Interviewer: The target is a DUF4468 domain-containing protein from Bacteroidota: MIKYLAIFSLLVLPNLITAQEEEDPKKMFRDIVNVQVDRAKYSTPKAKPEPVVEDPKNKKKKKYVEEIPVEPEPDTLPPDMPAPAAEIIKRAQAWYVAPVPSKKFVKSNGSNSGKSVTCSATFIFKQKVLNPESECDGKIILDISIEAKEGKYRYTVKNIKHVATKPGMSGGDIYAIVPECGSMKINDRTWKLIKNESLKAGQIIVDDIKAFMKEEVPEKNDEW

The starting nanobody, numbered sequentially along its chain, is: QVQLQESGGGLVQAGGSLRLSCAASGYDFSDDELGWYRQAPGKEREFVAAIGDDGITDYADSVKGRFTISRDNAKNTVYLQMNSLKPEDTAVYYCAALPDDEEGTTYWGQGTQVTVSS

Folding the sequences together gives this model.
Amino acid sequence: MIKYLAIFSLLVLPNLITAQEEEDPKKMFRDIVNVQVDRAKYSTPKAKPEPVVEDPKNKKKKKYVEEIPVEPEPDTLPPDMPAPAAEIIKRAQAWYVAPVPSKKFVKSNGSNSGKSVTCSATFIFKQKVLNPESECDGKIILDISIEAKEGKYRYTVKNIKHVATKPGMSGGDIYAIVPECGSMKINDRTWKLIKNESLKAGQIIVDDIKAFMKEEVPEKNDEW
Amino acid sequence: QVQLQESGGGLVQAGGSLRLSCAASGYDFSDDELGWYRQAPGKEREFVAAIGDDGITDYADSVKGRFTISRDNAKNTVYLQMNSLKPEDTAVYYCAALPDDEEGTTYWGQGTQVTVSS
């Protein structure tokens, strides 16, 4: 049982296990959103077909094939098309740096891999209760990612945590049954309130991302 | 029109007991946090006790173990049982109802006098 292979595992496993716990779909906001753009802006002109040399089995026959008239493209093509992945990731990058409407939350610790944007969001948490000495005021912290592919992106809001200003009063992971600091410090009613406010915060972020990602990033004309 | 009306106050000797009641009219506070504040002459209004819609209670340190808050939603009433009363408990006691919604403000009663003689 106490074989020294376990000691090596202990130095590494806690970090790996913690990272894997974040994939429970019931403990996050996650969905895929299709993105379309104006076909006229992103379409390439239809190339004229080259004459076809049809002789897969006739090695000795070289045929000049008269150019076959290209049938006109149907006028019924949709006016929109799936957005290129490059446009979608550009929107996600712009979302991170854009000011938050009404300063509802603060974005920080942004990172960008060319296919995704990740950051943290912070909401102020102030408890609405009759006892003015509520000690669990602080913030709700959420992890955000936006992953881009052709025609779509996937948002994720996860690792939603309550962090109190007063030391030792943090509830931690809002999906936990018992607050990190214990139910003696944060009673069941207060913990339910924190969870509800945190879920509202998650939805605000989702709505902000979805509203922002609908529009093309304006081309900056600030070169002098 | 929302009204909260306290009753049960009066004069009592130290060591005695009183039970305050607060009834609402024109308003159902079954989903609200309910509570009691008090204000002694020359002092600011201070928190005494609260009870959530889930029945979970909270008390100021100065009254823990002596006071008990309770609610009866069928009667639309909140109670404060005050035992082992001290002269320091002399104050006007106010009923409070805090709505659960984000825009709601606290409703206050008119207050009832509690006087504890030594």

All structures and outcomes here are computed, with nothing measured experimentally.

What do the binder substitutions D58G and E103Q do?

Designer: Predicted affinity increases, making this the baseline. In CDR2, glycine gives up aspartate's hydrogen bond to target N131, but binder E33 now bonds to that residue's backbone and binder A50 packs against it. Removing the side chain may let the target loop settle closer. Position 103, in CDR3, has no steady contact either way, though its contribution can't be separated out.

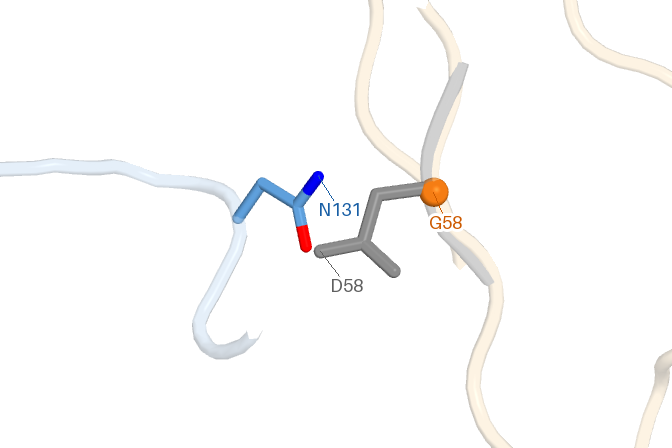
D58G beside target N131, with the old binder laid onto the new pose, the old side chain gray, the new orange and the target blue. Here and below, any dashes link polar atoms that lie close in one sampled model; the text follows the consensus of the predictions, so the two can differ.

Interviewer: What about G35N with D100E?

Designer: The modelled interaction gets far weaker, with no reliable pose. Before, G35 in CDR1 grazes target L130, and D100 in CDR3 forms a salt bridge with target R189. Asparagine may crowd the leucine, but either substitution could be responsible.

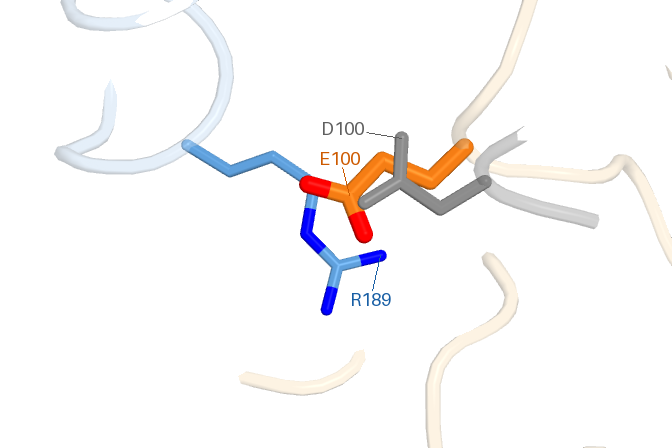
D100E near target R189, laid onto the earlier pose.

Interviewer: And D31S with A96P?

Designer: That is predicted to be harmful. Binder residue 31 loses its backbone hydrogen bond to target R189. Proline in CDR3 still touches target L130, but binder A50 no longer does, and binder E33 loses its bond to target N131. The rigid proline may disturb the fit around this loop.

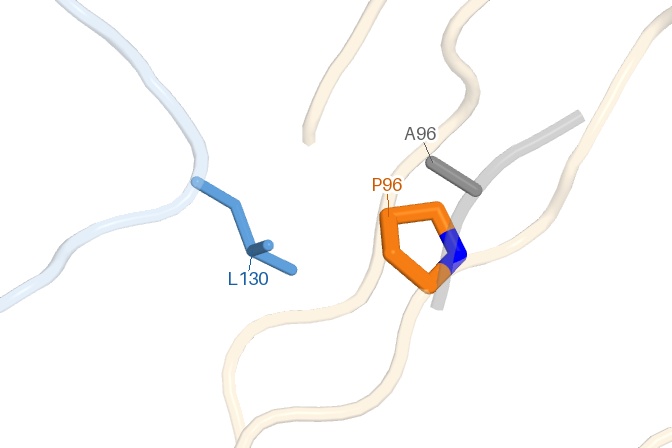
A96P beside target L130.

Interviewer: How do D53W, D100Y and G104N fare together?

Designer: The modelled interaction gets stronger, and this variant becomes the baseline. W53 in CDR2 and Y100 in CDR3 lie against target R189 where the aspartates made salt bridges, and Y100 hydrogen-bonds to target N187. Aromatic rings plausibly suit arginine's flat end, while binder D31 supplies a replacement salt bridge. In CDR3, N104 keeps glycine's backbone bond to target K128 and adds bonds to target Q127 and the K128 backbone. No single substitution can take the credit.

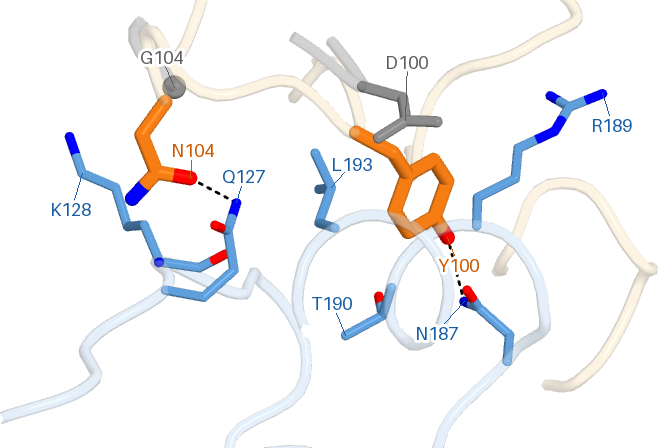
G104N and D100Y with target Q127, K128, N187 and R189, the old binder laid onto the new pose.

Interviewer: What does I56S do?

Designer: It is predicted to be harmless but no real help, so the baseline keeps isoleucine. Serine loses this CDR2 position's packing against target M184, suggesting that contact matters little.

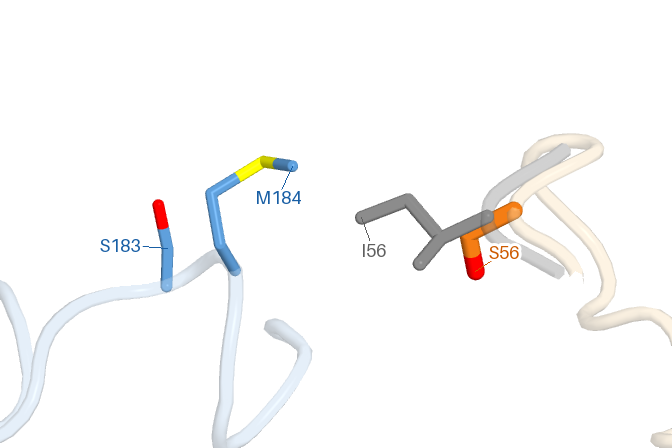
I56S near target S183 and M184.

Interviewer: And G58T with Y100D?

Designer: Predicted affinity decreases sharply, and the model can't place the binder with confidence. The tyrosine that meets target N187 and R189 is gone, and a branched side chain replaces glycine beside target N131. Earlier designs dock with aspartate at 100, so crowding by threonine may contribute.

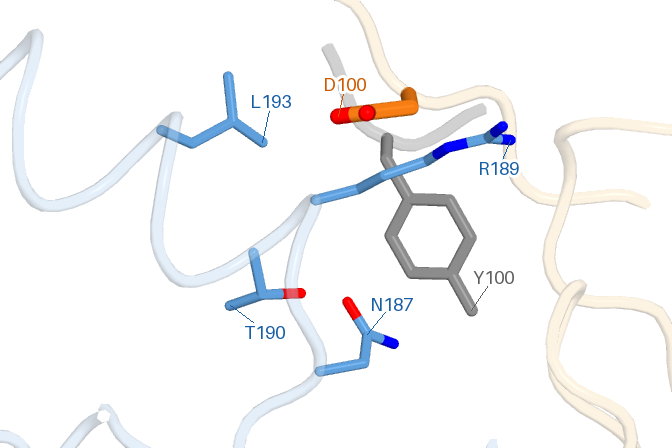
Y100D near target N187 and R189, laid onto the earlier pose.

Interviewer: What happens with E102D and N104Y?

Designer: This CDR3 variant is less likely to bind, by the model. The shorter acid at 102 loses a salt bridge to target K200, though it also escapes the like charge of target E197. Tyrosine at 104 keeps only the backbone bond to target K128, and binder Y100 and D101 lose hydrogen bonds too. Asparagine's small amide may fit this polar stretch better.

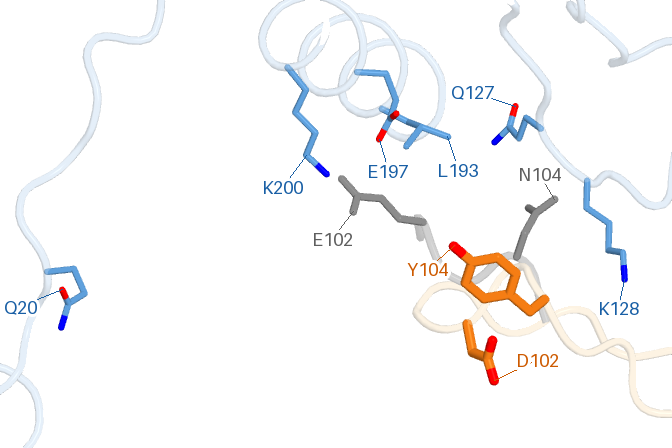
N104Y and E102D with target Q127, K128, E197 and K200.

Interviewer: How about S30E, D31W and E102H?

Designer: Together they are predicted to be very harmful. In CDR1, position 30 has no steady contact before or after, while W31 still touches target R189 but cannot form a salt bridge. Binder H102 only brushes target K200, and CDR3 loses contacts with target Q127 and N187. Losing two salt bridges is a plausible cause.

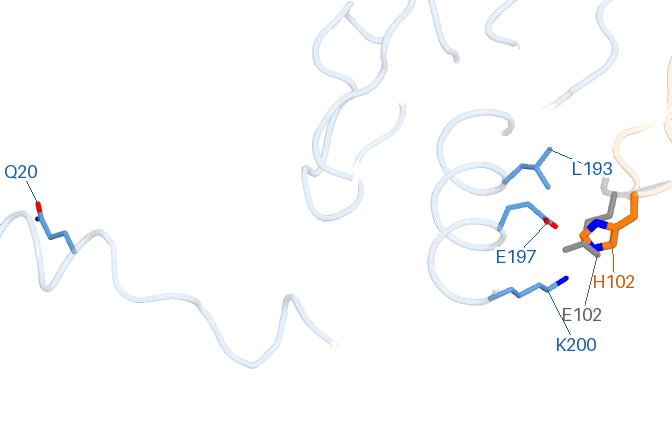
E102H near target L193, E197 and K200.

Interviewer: What comes of E33H with W53Q?

Designer: The modelled interaction gets much weaker, leaving no trustworthy pose. In the baseline, E33 in CDR1 hydrogen-bonds to the backbone of target L130 and N131, and W53 rests on target R189. Histidine probably can't reproduce the carboxylate's bonds, though losing the tryptophan may matter too.

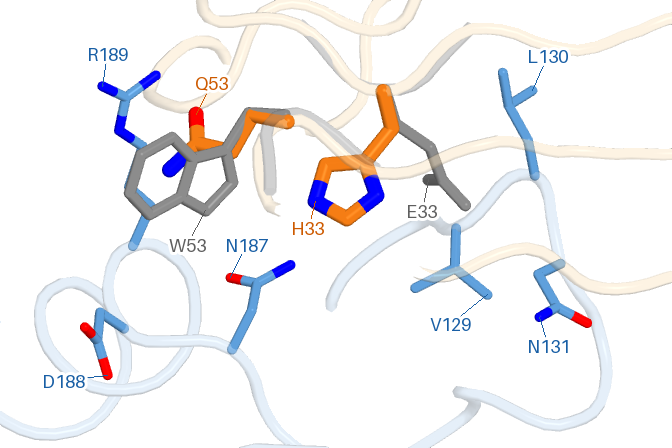
E33H and W53Q near target L130, N131 and R189, laid onto the earlier pose.

Interviewer: And Y100E with D101Y?

Designer: Predicted affinity decreases. Glutamate gains a salt bridge to target R189 but lacks tyrosine's bond to target N187, and binder residue 101 loses its backbone bond to target Q127. The pose shifts, taking framework Y37's packing off target L130. The new charge pair and a bond from binder T106 to target K128 apparently don't compensate.

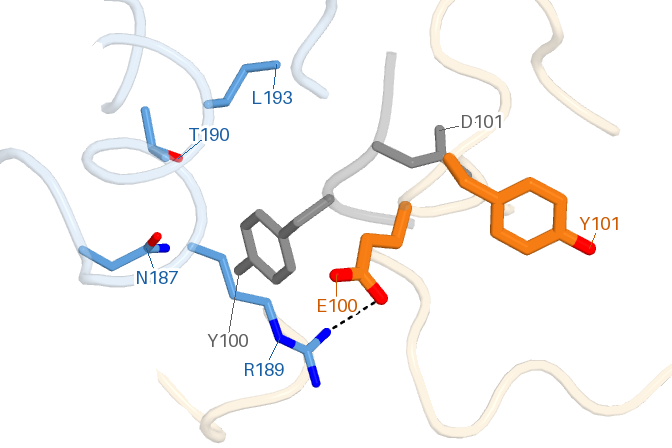
Y100E and D101Y with target N187, R189, T190 and L193.

Interviewer: What does G58F do alone?

Designer: By the model, the nanobody is far less likely to bind. Phenylalanine presses against target N131, which glycine hardly reaches, but the pose moves. Binder A50 loses its packing there, and binder D101 its bond to target Q127. This suggests there is little room at 58.

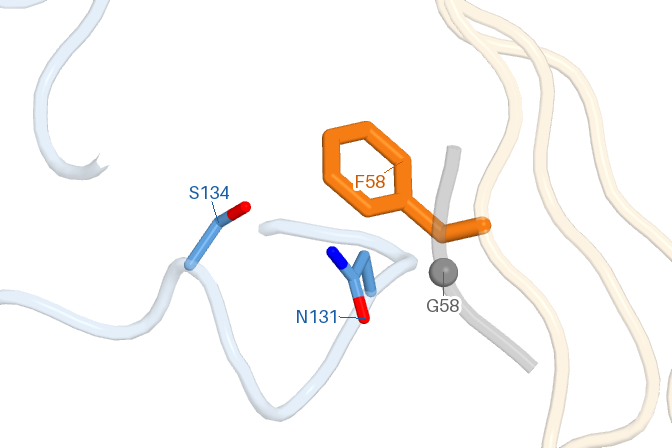
G58F beside target N131 and S134.

Interviewer: What about E33M with D54Q?

Designer: Predicted affinity decreases steeply, and no dependable pose emerges. Methionine resembles glutamate in length but lacks the oxygens that bond to the backbone of target L130 and N131. Since D54 in CDR2 only skims target N187, I suspect position 33, though it isn't isolated.

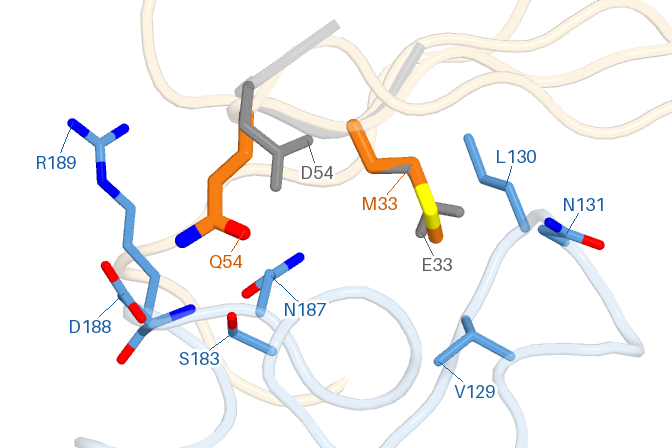
E33M and D54Q near target L130, N131 and N187, laid onto the earlier pose.

Interviewer: How does L34Y with D101G fare?

Designer: The modelled interaction gets weaker. Residue 34 in CDR1 scarcely meets target L130 either way. Glycine at 101 loses the backbone bond to target Q127, and its neighbours lose their hydrogen bond to target N187 and salt bridge to target K200. A more flexible CDR3 could explain that.

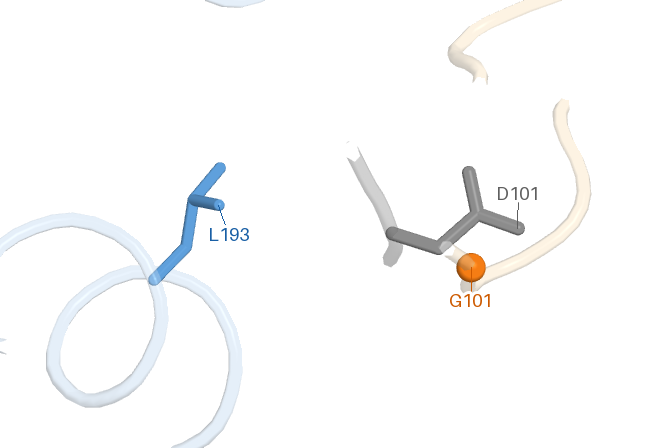
D101G near target L193.

Interviewer: And L98R?

Designer: It is predicted to be helpful and joins the baseline. Arginine keeps leucine's packing along target K128, V129 and L130 and adds a hydrogen bond to the K128 backbone. Its long stem and polar tip seem to suit this loop. Further along CDR3, Y100 and E102 gain bonds to target Q127, and Q103 to target K126. In exchange, binder D31 loses some contact with target R189, and Y100 its bond to target N187.

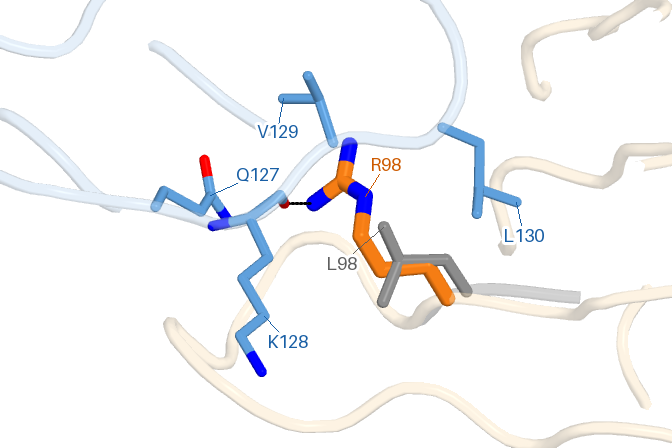
L98R beside target Q127, K128, V129 and L130.

Interviewer: What happens with W53D and Y100D?

Designer: The variant is much less likely to bind, by the model. Tryptophan's hydrogen bond to target D188 and packing against D188 and R189 give way to a glancing contact with R189. Binder D100 still meets that arginine, but the pose shifts, costing binder D31's salt bridge and two CDR3 hydrogen bonds. This patch appears to prefer the aromatic pair to more acids.

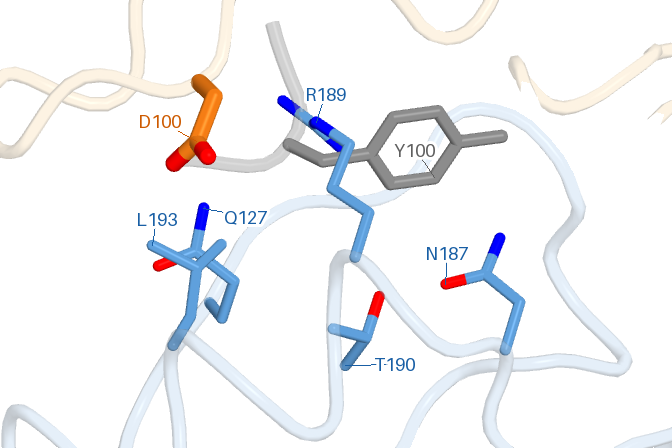
Y100D with target Q127, N187 and R189.

Interviewer: Which design is best overall?

Designer: The one carrying D53W, D58G, L98R, D100Y, E103Q and G104N, which has a confidently modelled interface and far higher predicted affinity than the start: QVQLQESGGGLVQAGGSLRLSCAASGYDFSDDELGWYRQAPGKEREFVAAIGWDGITGYADSVKGRFTISRDNAKNTVYLQMNSLKPEDTAVYYCAARPYDEQNTTYWGQGTQVTVSS

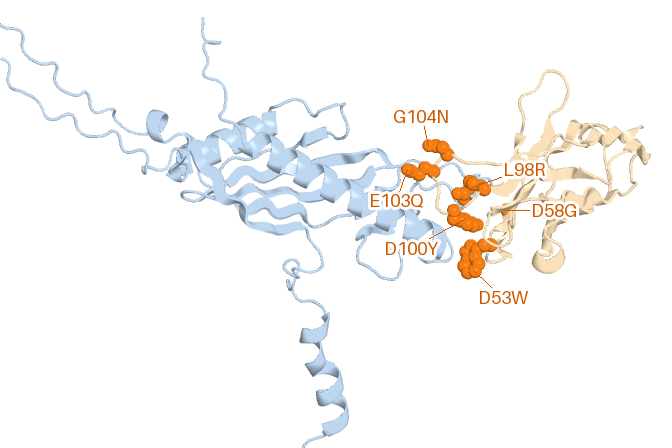
The final complex, with the target pale blue, the binder pale orange and side chains that differ from the start as orange spheres.

Interviewer: What does this target want from a binder?

Designer: The predictions favor gripping the target's K126 to N131 loop through both packing and backbone hydrogen bonds. Binder Y37, F47, A50 and A96 surround target L130 with aromatic and small nonpolar side chains, while glutamate at 33, arginine at 98 and glutamine at 103 bond to the loop's backbone. Around target R189, they favor aromatics at binder positions 53 and 100, with an acid at 31.

Single substitutions support arginine over leucine at 98 and glycine over phenylalanine at 58, and show that 56 tolerates serine. The other preferences, including asparagine at 104, rest on grouped substitutions or contacts alone. The predictions argue against bulk at 58, replacing E33, loosening CDR3's hydrogen bonds, and trading the aromatics for acids just because an arginine is nearby.